The target is the carrier domain of mitochondrial acyl carrier protein 2 from Arabidopsis thaliana.

Target sequence: SEVTDRVLSVVKNFQKVDPSKVTPKANFQNDLGLDSLDSVEVVMALEEEFGFEIPDNEADKIQSIDLAVDFIASHP

Starting binder, an 86-residue miniprotein: SPEAIARRTILRNLERVRREESAEAQQAMLDATKDAVREDPAMLDIAIDFLGELLEERRGRPESFTYQGLYKTRRALRIHRLIIAQ

Co-folded model of the target and the binder:
Amino acid sequence: SEVTDRVLSVVKNFQKVDPSKVTPKANFQNDLGLDSLDSVEVVMALEEEFGFEIPDNEADKIQSIDLAVDFIASHP
Amino acid sequence: SPEAIARRTILRNLERVRREESAEAQQAMLDATKDAVREDPAMLDIAIDFLGELLEERRGRPESFTYQGLYKTRRALRIHRLIIAQ
């Protein structure tokens, strides 16, 4: 989907991420090797791409690409 | 103690951010603050609180690069705090 493609692009361009490891279900910490603070910064980069701010108590739960896509696709 | 040294280092770095006018220098100090929190998670609340004070001082210029950098850094640390508390 368009949302998935944009999320994948943002994550692939994140400085600490190996683009070849980025898959639609990749877990930020377990699969991409990011620490928890890096994972937050990825989520904040997604906010910039999509033009809205995710509530902190929702952003803390977005630990994978598929969770990010699900949240963004359901956002009004 | 190592903890006391880390606390003084973080507070010294953040006090320098208060006076910093260069976007690049500010970001470097904010990046160093994030790294210090990674090395010593006990410093997380201290960094969040001090960044809040810096933001309050700049409330009149929310569009400035200094305000935005502080805001984003503090928010990242606050969300990180929620993650590690789980």

All structures here are predictions, and every verdict on binding is computed from them rather than measured.

## Variant 1: position 71

Changing the binder's tyrosine 71 to arginine gives a slightly better predicted binder. Tyr71, in helix 4, forms a hydrogen bond with Glu53 in a target loop, and Arg71 meets the same carboxylate with a salt bridge. The small gain plausibly comes from adding charge attraction to an existing polar contact. This variant becomes the template, the best design so far, on which further substitutions are made.

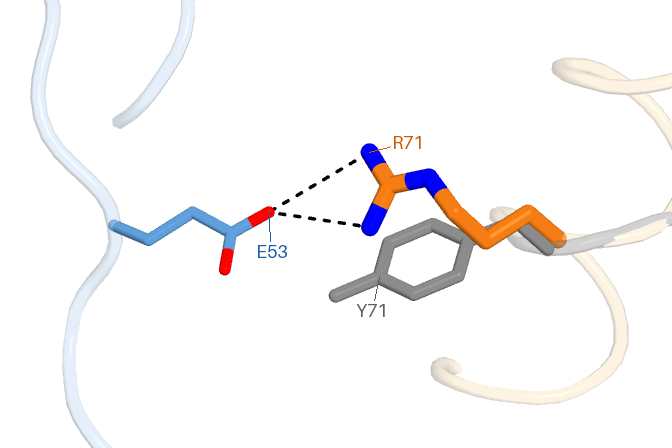
Tyrosine 71 to arginine beside target Glu53, with the old side chain in gray, the new one in orange and target residues in blue. Only one of the repeated predictions is pictured each time, with dashes for its possible hydrogen bonds; the text goes by what most predictions agree on, which may be fewer bonds.

## Variant 2: positions 34, 72 and 75

With lysine 34 to isoleucine, lysine 72 to tyrosine and arginine 75 to asparagine, computed binding goes down sharply. In the template, Lys34 of helix 2 pairs with target Glu41. On helix 4, Lys72 pairs with target Glu48, and Arg75 with target Glu47 and Asp56.

The variant cannot be placed reliably on the target, so its contacts are unknown. Removing three positive charges that face an acidic surface is a likely cause, though no single substitution can be blamed. The template is unchanged.

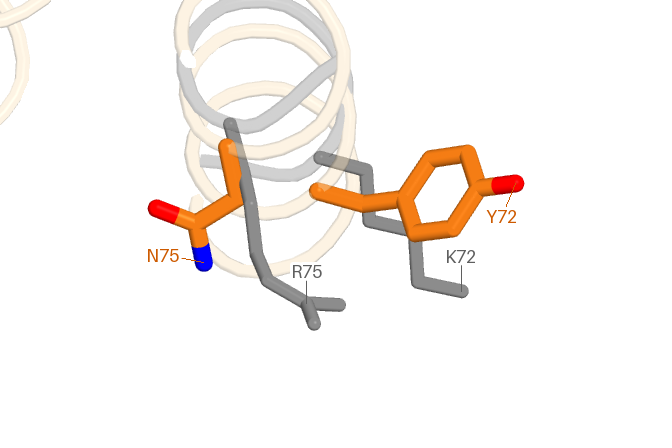
Arginine 75 to asparagine and lysine 72 to tyrosine, with the old binder laid onto the new pose and no target residue near enough to draw.

## Variant 3: position 34

The single substitution of lysine 34 to alanine is expected to hurt. Lys34 lies against target Leu37 and Glu41 and forms a salt bridge with the latter, whereas alanine only grazes Leu37. Helix 4 changes its contacts too: Arg78 gains a salt bridge to target Asp56 and His80 a hydrogen bond to the backbone of Leu37, while Leu82 leaves target Asp56 and Asp60. In this template Lys34 supplies the only salt bridge to Glu41, which may explain the loss. The lysine stays.

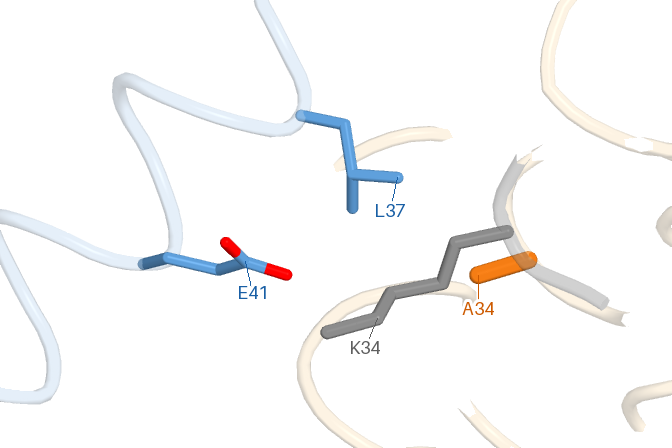
Lysine 34 to alanine, with target Leu37 and Glu41.

## Variant 4: position 75

Converting arginine 75 to glycine makes a far poorer predicted binder. Arg75 rests on target Met44, bridges to Glu47 and Asp56, and donates a hydrogen bond to the backbone of Ile54. Glycine has no side chain to do any of this, and it also tends to destabilize helices. Either effect could contribute, but the modelled complex is too uncertain to tell. The substitution is dropped.

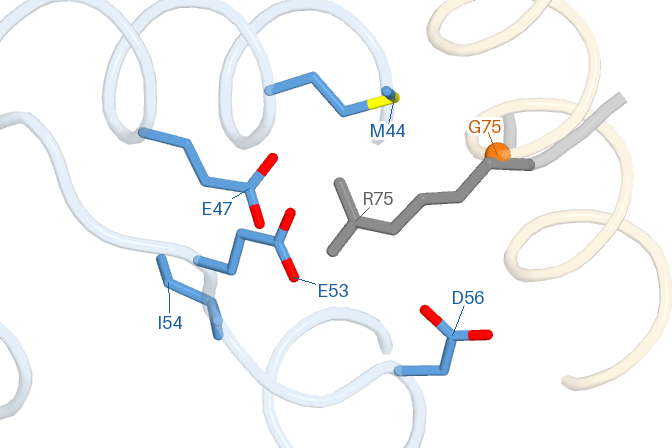
Arginine 75 to glycine, with target Met44, Glu47, Glu53, Ile54 and Asp56.

## Variant 5: position 86

Shortening glutamine 86 to asparagine leaves computed binding about the same. Gln86, the binder's last residue, hydrogen-bonds to target Asp60. Asparagine, one methylene shorter, hardly reaches it, and binder Lys34 also loses its packing against target Glu41. A hydrogen bond at a chain end is probably worth little, since the end is mobile and water competes for both partners. The template keeps glutamine.

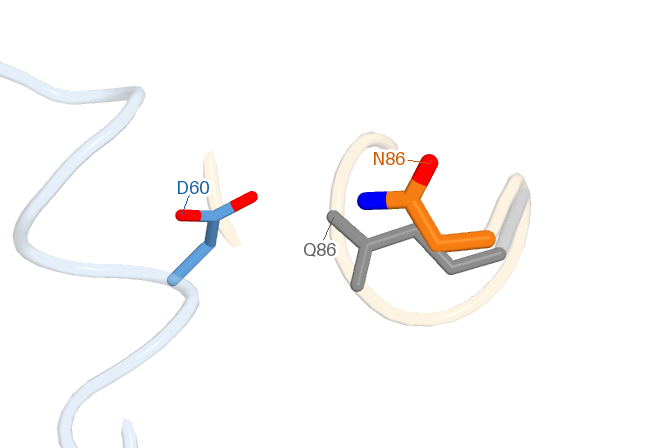
Glutamine 86 to asparagine, with target Asp60.

## Variant 6: positions 21, 30 and 75

A variant combining glutamate 21 to glycine, leucine 30 to arginine and arginine 75 to lysine is predicted to bind more tightly. Position 21, in a loop, has no lasting contact with the target in either form. Leu30 in helix 2 has none either, but Arg30 lies along target Glu41 and Met44 and forms a salt bridge with Glu41. Lys75 retains the links to target Glu47 and the Ile54 backbone while giving up Met44 and Asp56.

Elsewhere, binder Arg78 takes over the salt bridge to Asp56, Lys34 gains one to target Asp38, and Leu77 no longer packs against target Leu37. The new reach of Arg30 is an attractive explanation for the gain, but it is not tested alone. All three substitutions pass into the new template.

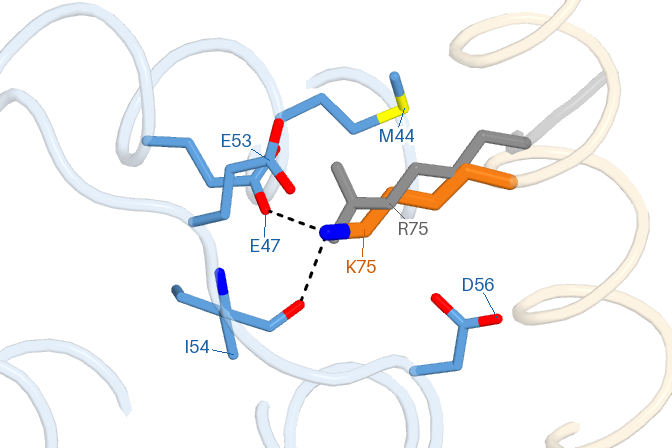
Arginine 75 to lysine, with target Met44, Glu47, Glu53, Ile54 and Asp56.

## Variant 7: position 79

Computed binding goes far down on changing isoleucine 79 to lysine. Ile79, in helix 4, sits against target Val40, Asp56, Ala59 and Asp60. Lys79 still touches Val40 but otherwise reaches Met44, forms salt bridges with Glu47 and Asp56, and bonds to the Ile54 backbone. Meanwhile binder Lys75 loses its own bond to that backbone, and Lys72 loses target Met44 and Glu48.

The new lysine seems to compete for partners already served, while removing a branched hydrocarbon well suited to Val40 and Ala59. Even on an acidic target, new salt bridges need not repay lost nonpolar packing. Ile79 is retained.

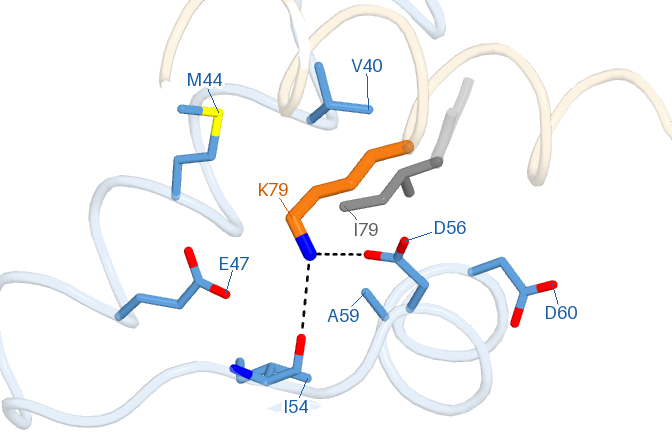
Isoleucine 79 to lysine, with target Val40, Met44, Glu47, Ile54, Asp56, Ala59 and Asp60.

## Variant 8: positions 27, 30 and 82

Together, glutamine 27 to asparagine, arginine 30 to asparagine and leucine 82 to arginine make little difference to predicted binding. On helix 2, position 27 loses its hydrogen bond to target Glu41, and Asn30 offers that residue only a hydrogen bond in place of the arginine's salt bridge and packing. Lys34 also parts from target Asp38.

On helix 4, Arg82 preserves the leucine's contacts with target Asp56 and Asp60, adds Asn57, and forms a salt bridge with Asp60. Losses on one helix may offset gains on the other, although each change could also be minor. None is carried forward.

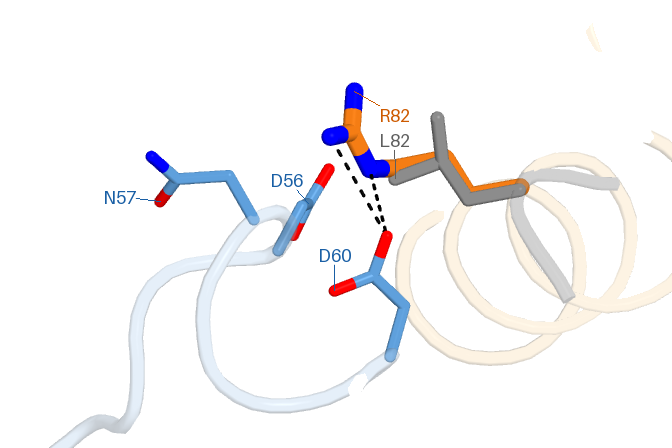
Leucine 82 to arginine, with target Asp56, Asn57 and Asp60.

## Variant 9: position 86

Changing glutamine 86 to aspartate is expected to be roughly neutral. In the current template Gln86 hydrogen-bonds to target Asp60 and Gln63, while Asp86 holds no persistent contact. As with asparagine, these terminal bonds appear dispensable, and a free chain end can presumably keep its new negative charge away from Asp60. The template stands.

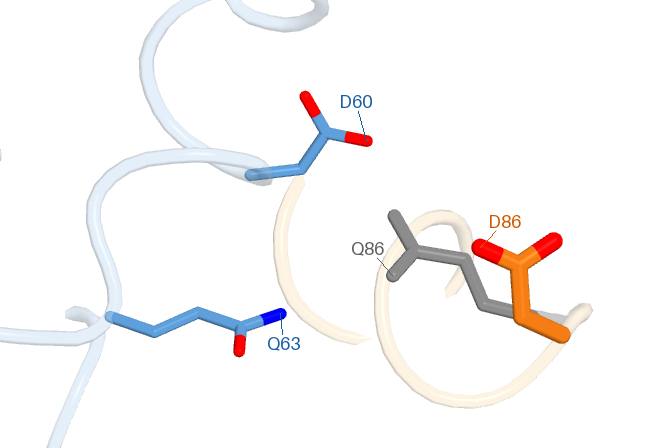
Glutamine 86 to aspartate, with target Asp60 and Gln63.

## Variant 10: positions 76, 80 and 82

The binder is predicted to bind more weakly with alanine 76 to tyrosine, histidine 80 to valine and leucine 82 to asparagine, all in helix 4. Ala76 touches only target Met44, whereas Tyr76 spreads over Leu37, Val40, Glu41 and Met44 and bonds to the Leu37 backbone. Val80 contacts target Leu37 and Val40 but lacks the histidine's hydrogen bond to Ser36. Asn82 bonds to target Asp60 and leaves Asp56.

Binder Lys72 gains salt bridges, but Arg30 and Lys34 lose packing on the very surface that the tyrosine now covers. The ring may be crowding out helix 2, though the other two substitutions could equally be responsible. All three are set aside.

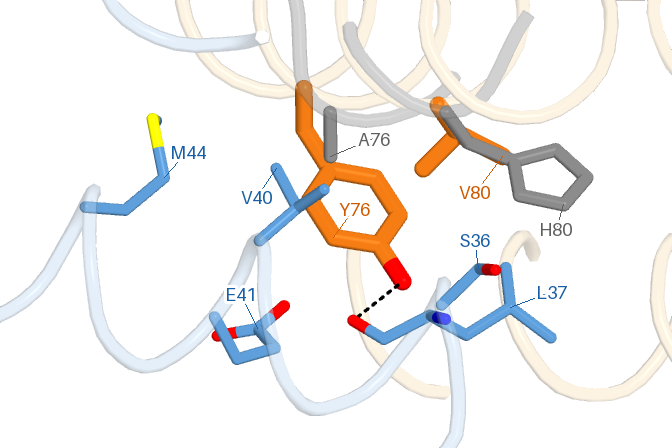
Alanine 76 to tyrosine and histidine 80 to valine, with target Ser36, Leu37, Val40, Glu41 and Met44.

## Variant 11: position 78

A charge reversal, arginine 78 to aspartate, leaves computed binding essentially level. The salt bridge from this helix 4 position to target Asp56 gives way to two neighboring negative charges, and binder Lys72 switches from target Glu48 to Glu53. These contacts would suggest a penalty and do not explain its absence. The template keeps Arg78, although its salt bridge seems to count for little.

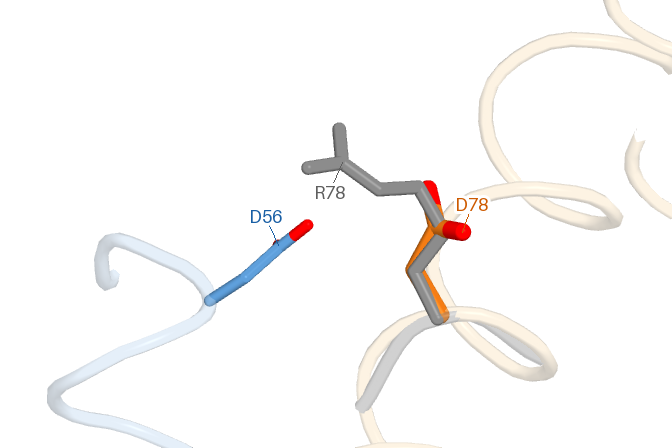
Arginine 78 to aspartate, with target Asp56.

## Variant 12: position 34

Made on the current template, lysine 34 to alanine is expected to help. Ala34 stays against target Leu37 but gives up the lysine's salt bridges to Asp38 and Glu41, and binder Lys72 loses its bridge to target Glu48. The contacts alone do not account for an improvement.

The same substitution lowers computed binding in variant 3, where position 30 is still leucine. With Arg30 now pairing with Glu41, the lysine may be redundant, and alanine may ease repulsion between two positive side chains one turn apart while favoring the helix. A substitution's value can thus depend on the rest of the sequence. Ala34 joins the template.

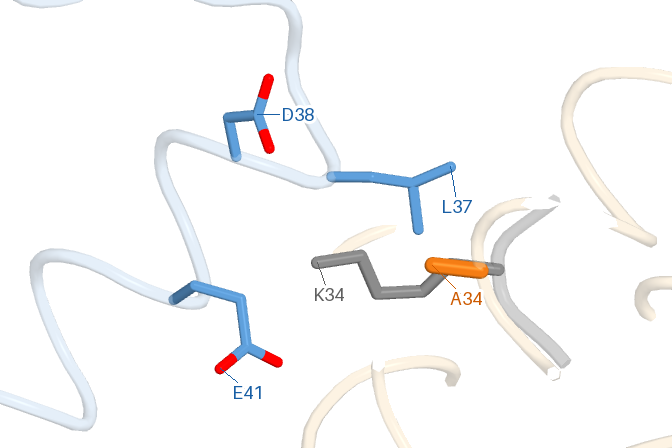
Lysine 34 to alanine, with target Leu37, Asp38 and Glu41.

## Variant 13: position 82

A poorer predicted binder results from leucine 82 to histidine. Leu82 lies across target Asp56 and Asp60, but the histidine ring touches only Asp60. Spanning both may matter: arginine does so in the neutral variant 8, and asparagine does not in the poorer variant 10, although both variants carry other substitutions. Leucine remains.

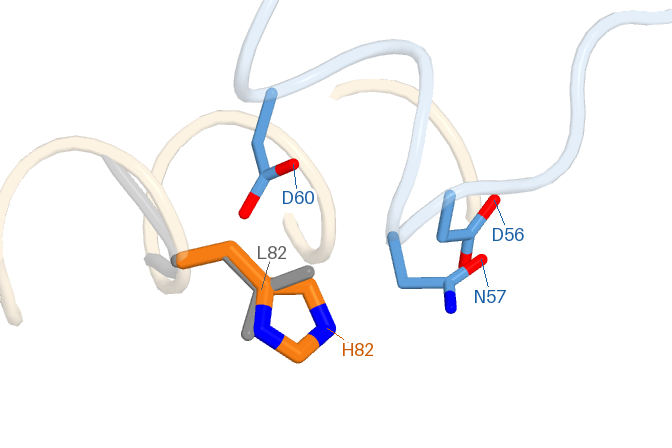
Leucine 82 to histidine, with target Asp56, Asn57 and Asp60.

## Variant 14: positions 71, 79 and 80

Combining arginine 71 to lysine, isoleucine 79 to tyrosine and histidine 80 to methionine sends computed binding steeply down. No dependable arrangement of the complex emerges, so only the template's contacts can guide interpretation. Lysine conserves the charge that pairs with target Glu53, but tyrosine may be too bulky for the site by target Val40 and Ala59, and methionine is a poor replacement for histidine as a hydrogen-bond partner of target Ser36. These effects cannot be separated, and the template is kept.

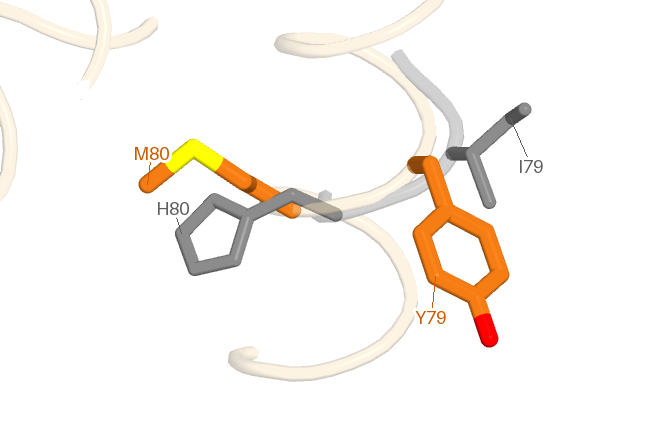
Isoleucine 79 to tyrosine and histidine 80 to methionine, with the old binder superimposed on the new pose and no target residue close enough to show.

## Variant 15: positions 77, 78 and 86

With leucine 77 to asparagine, arginine 78 to asparagine and glutamine 86 to tyrosine, the design is predicted to bind much more weakly. In the template, Leu77 just brushes target Leu37, Arg78 pairs with target Asp56, and Gln86 bonds to target Asp60 and Gln63. The variant's placement is too doubtful to assign contacts.

Since positions 78 and 86 tolerate other substitutions, the lost contacts hardly explain so large a fall. Two adjacent asparagines may weaken helix 4, or Leu77 may support the binder's own fold. The variant is discarded.

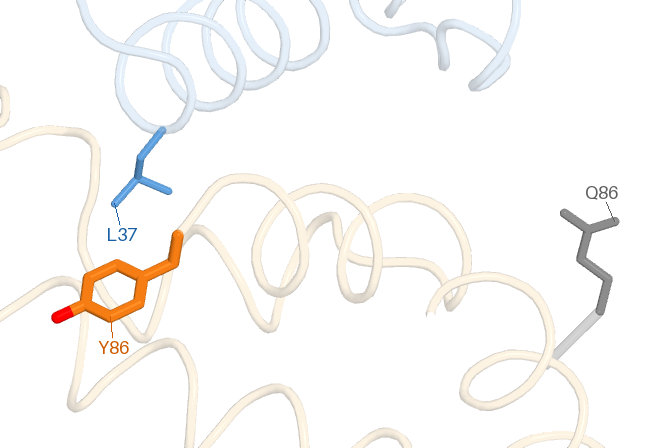
Glutamine 86 to tyrosine, with the old binder laid onto the new pose and target Leu37 drawn.

## Variant 16: position 71

Predicted binding holds about steady on changing arginine 71 to asparagine. Asn71 makes no stable contact, so the salt bridge to target Glu53 disappears, as does one from binder Lys75 to the same residue. Binder Lys72 regains target Glu48, which may compensate. Together with the slight effect in variant 1, this suggests that position 71 is a minor contributor. Arg71 stays.

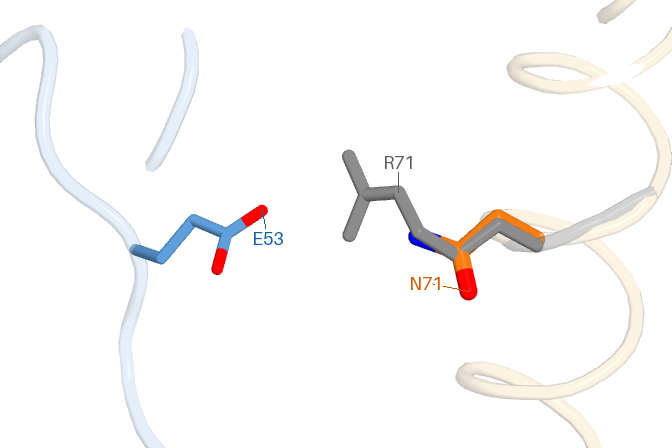
Arginine 71 to asparagine, with target Glu53.

## The resulting design and the target's preferences

The best design is variant 12, a far better predicted binder than the start. It carries glutamate 21 to glycine, leucine 30 to arginine, lysine 34 to alanine, tyrosine 71 to arginine and arginine 75 to lysine.

Final sequence: SPEAIARRTILRNLERVRREGSAEAQQAMRDATADAVREDPAMLDIAIDFLGELLEERRGRPESFTYQGLRKTRKALRIHRLIIAQ

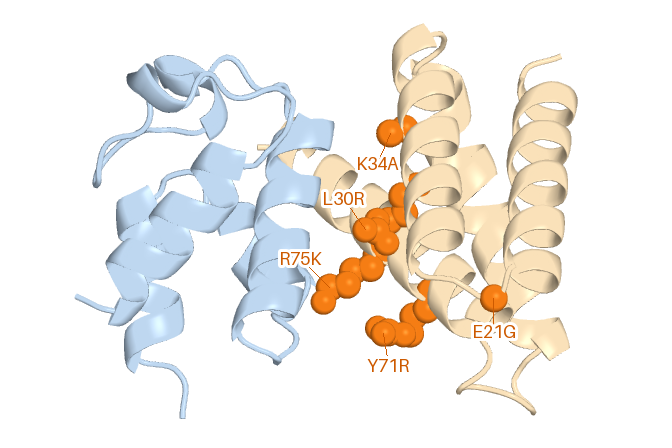
The whole final complex, with the target in pale blue, the binder in pale orange and side chains that differ from the start as orange spheres.

The predictions favor a binder that covers the target's nonpolar Leu37, Val40, Met44 and Ala59 and meets the surrounding carboxylates with positive charges. Helix 4 carries most of the interface. Its clearest preferences are a long cationic side chain at 75, reaching target Glu47 and the Ile54 backbone, and a branched hydrophobic one, isoleucine, at 79. Leucine at 82 spans target Asp56 and Asp60, while His80 and Ile83, neither tested alone, meet target Ser36.

On helix 2, the predictions favor one cationic partner for target Glu41: Lys34 when position 30 is leucine, or Arg30 with a small alanine at 34. Binder Arg38, never varied, pairs with target Asp35 and Asp38. Positions 71, 78 and 86 tolerate the single substitutions tried.

The predictions disfavor glycine at 75, lysine at 79 and histidine at 82. Less certainly, because the evidence comes from combined substitutions, they also argue against removing several positive charges at once, placing large aromatic rings at 76 or 79, and putting adjacent asparagines in helix 4.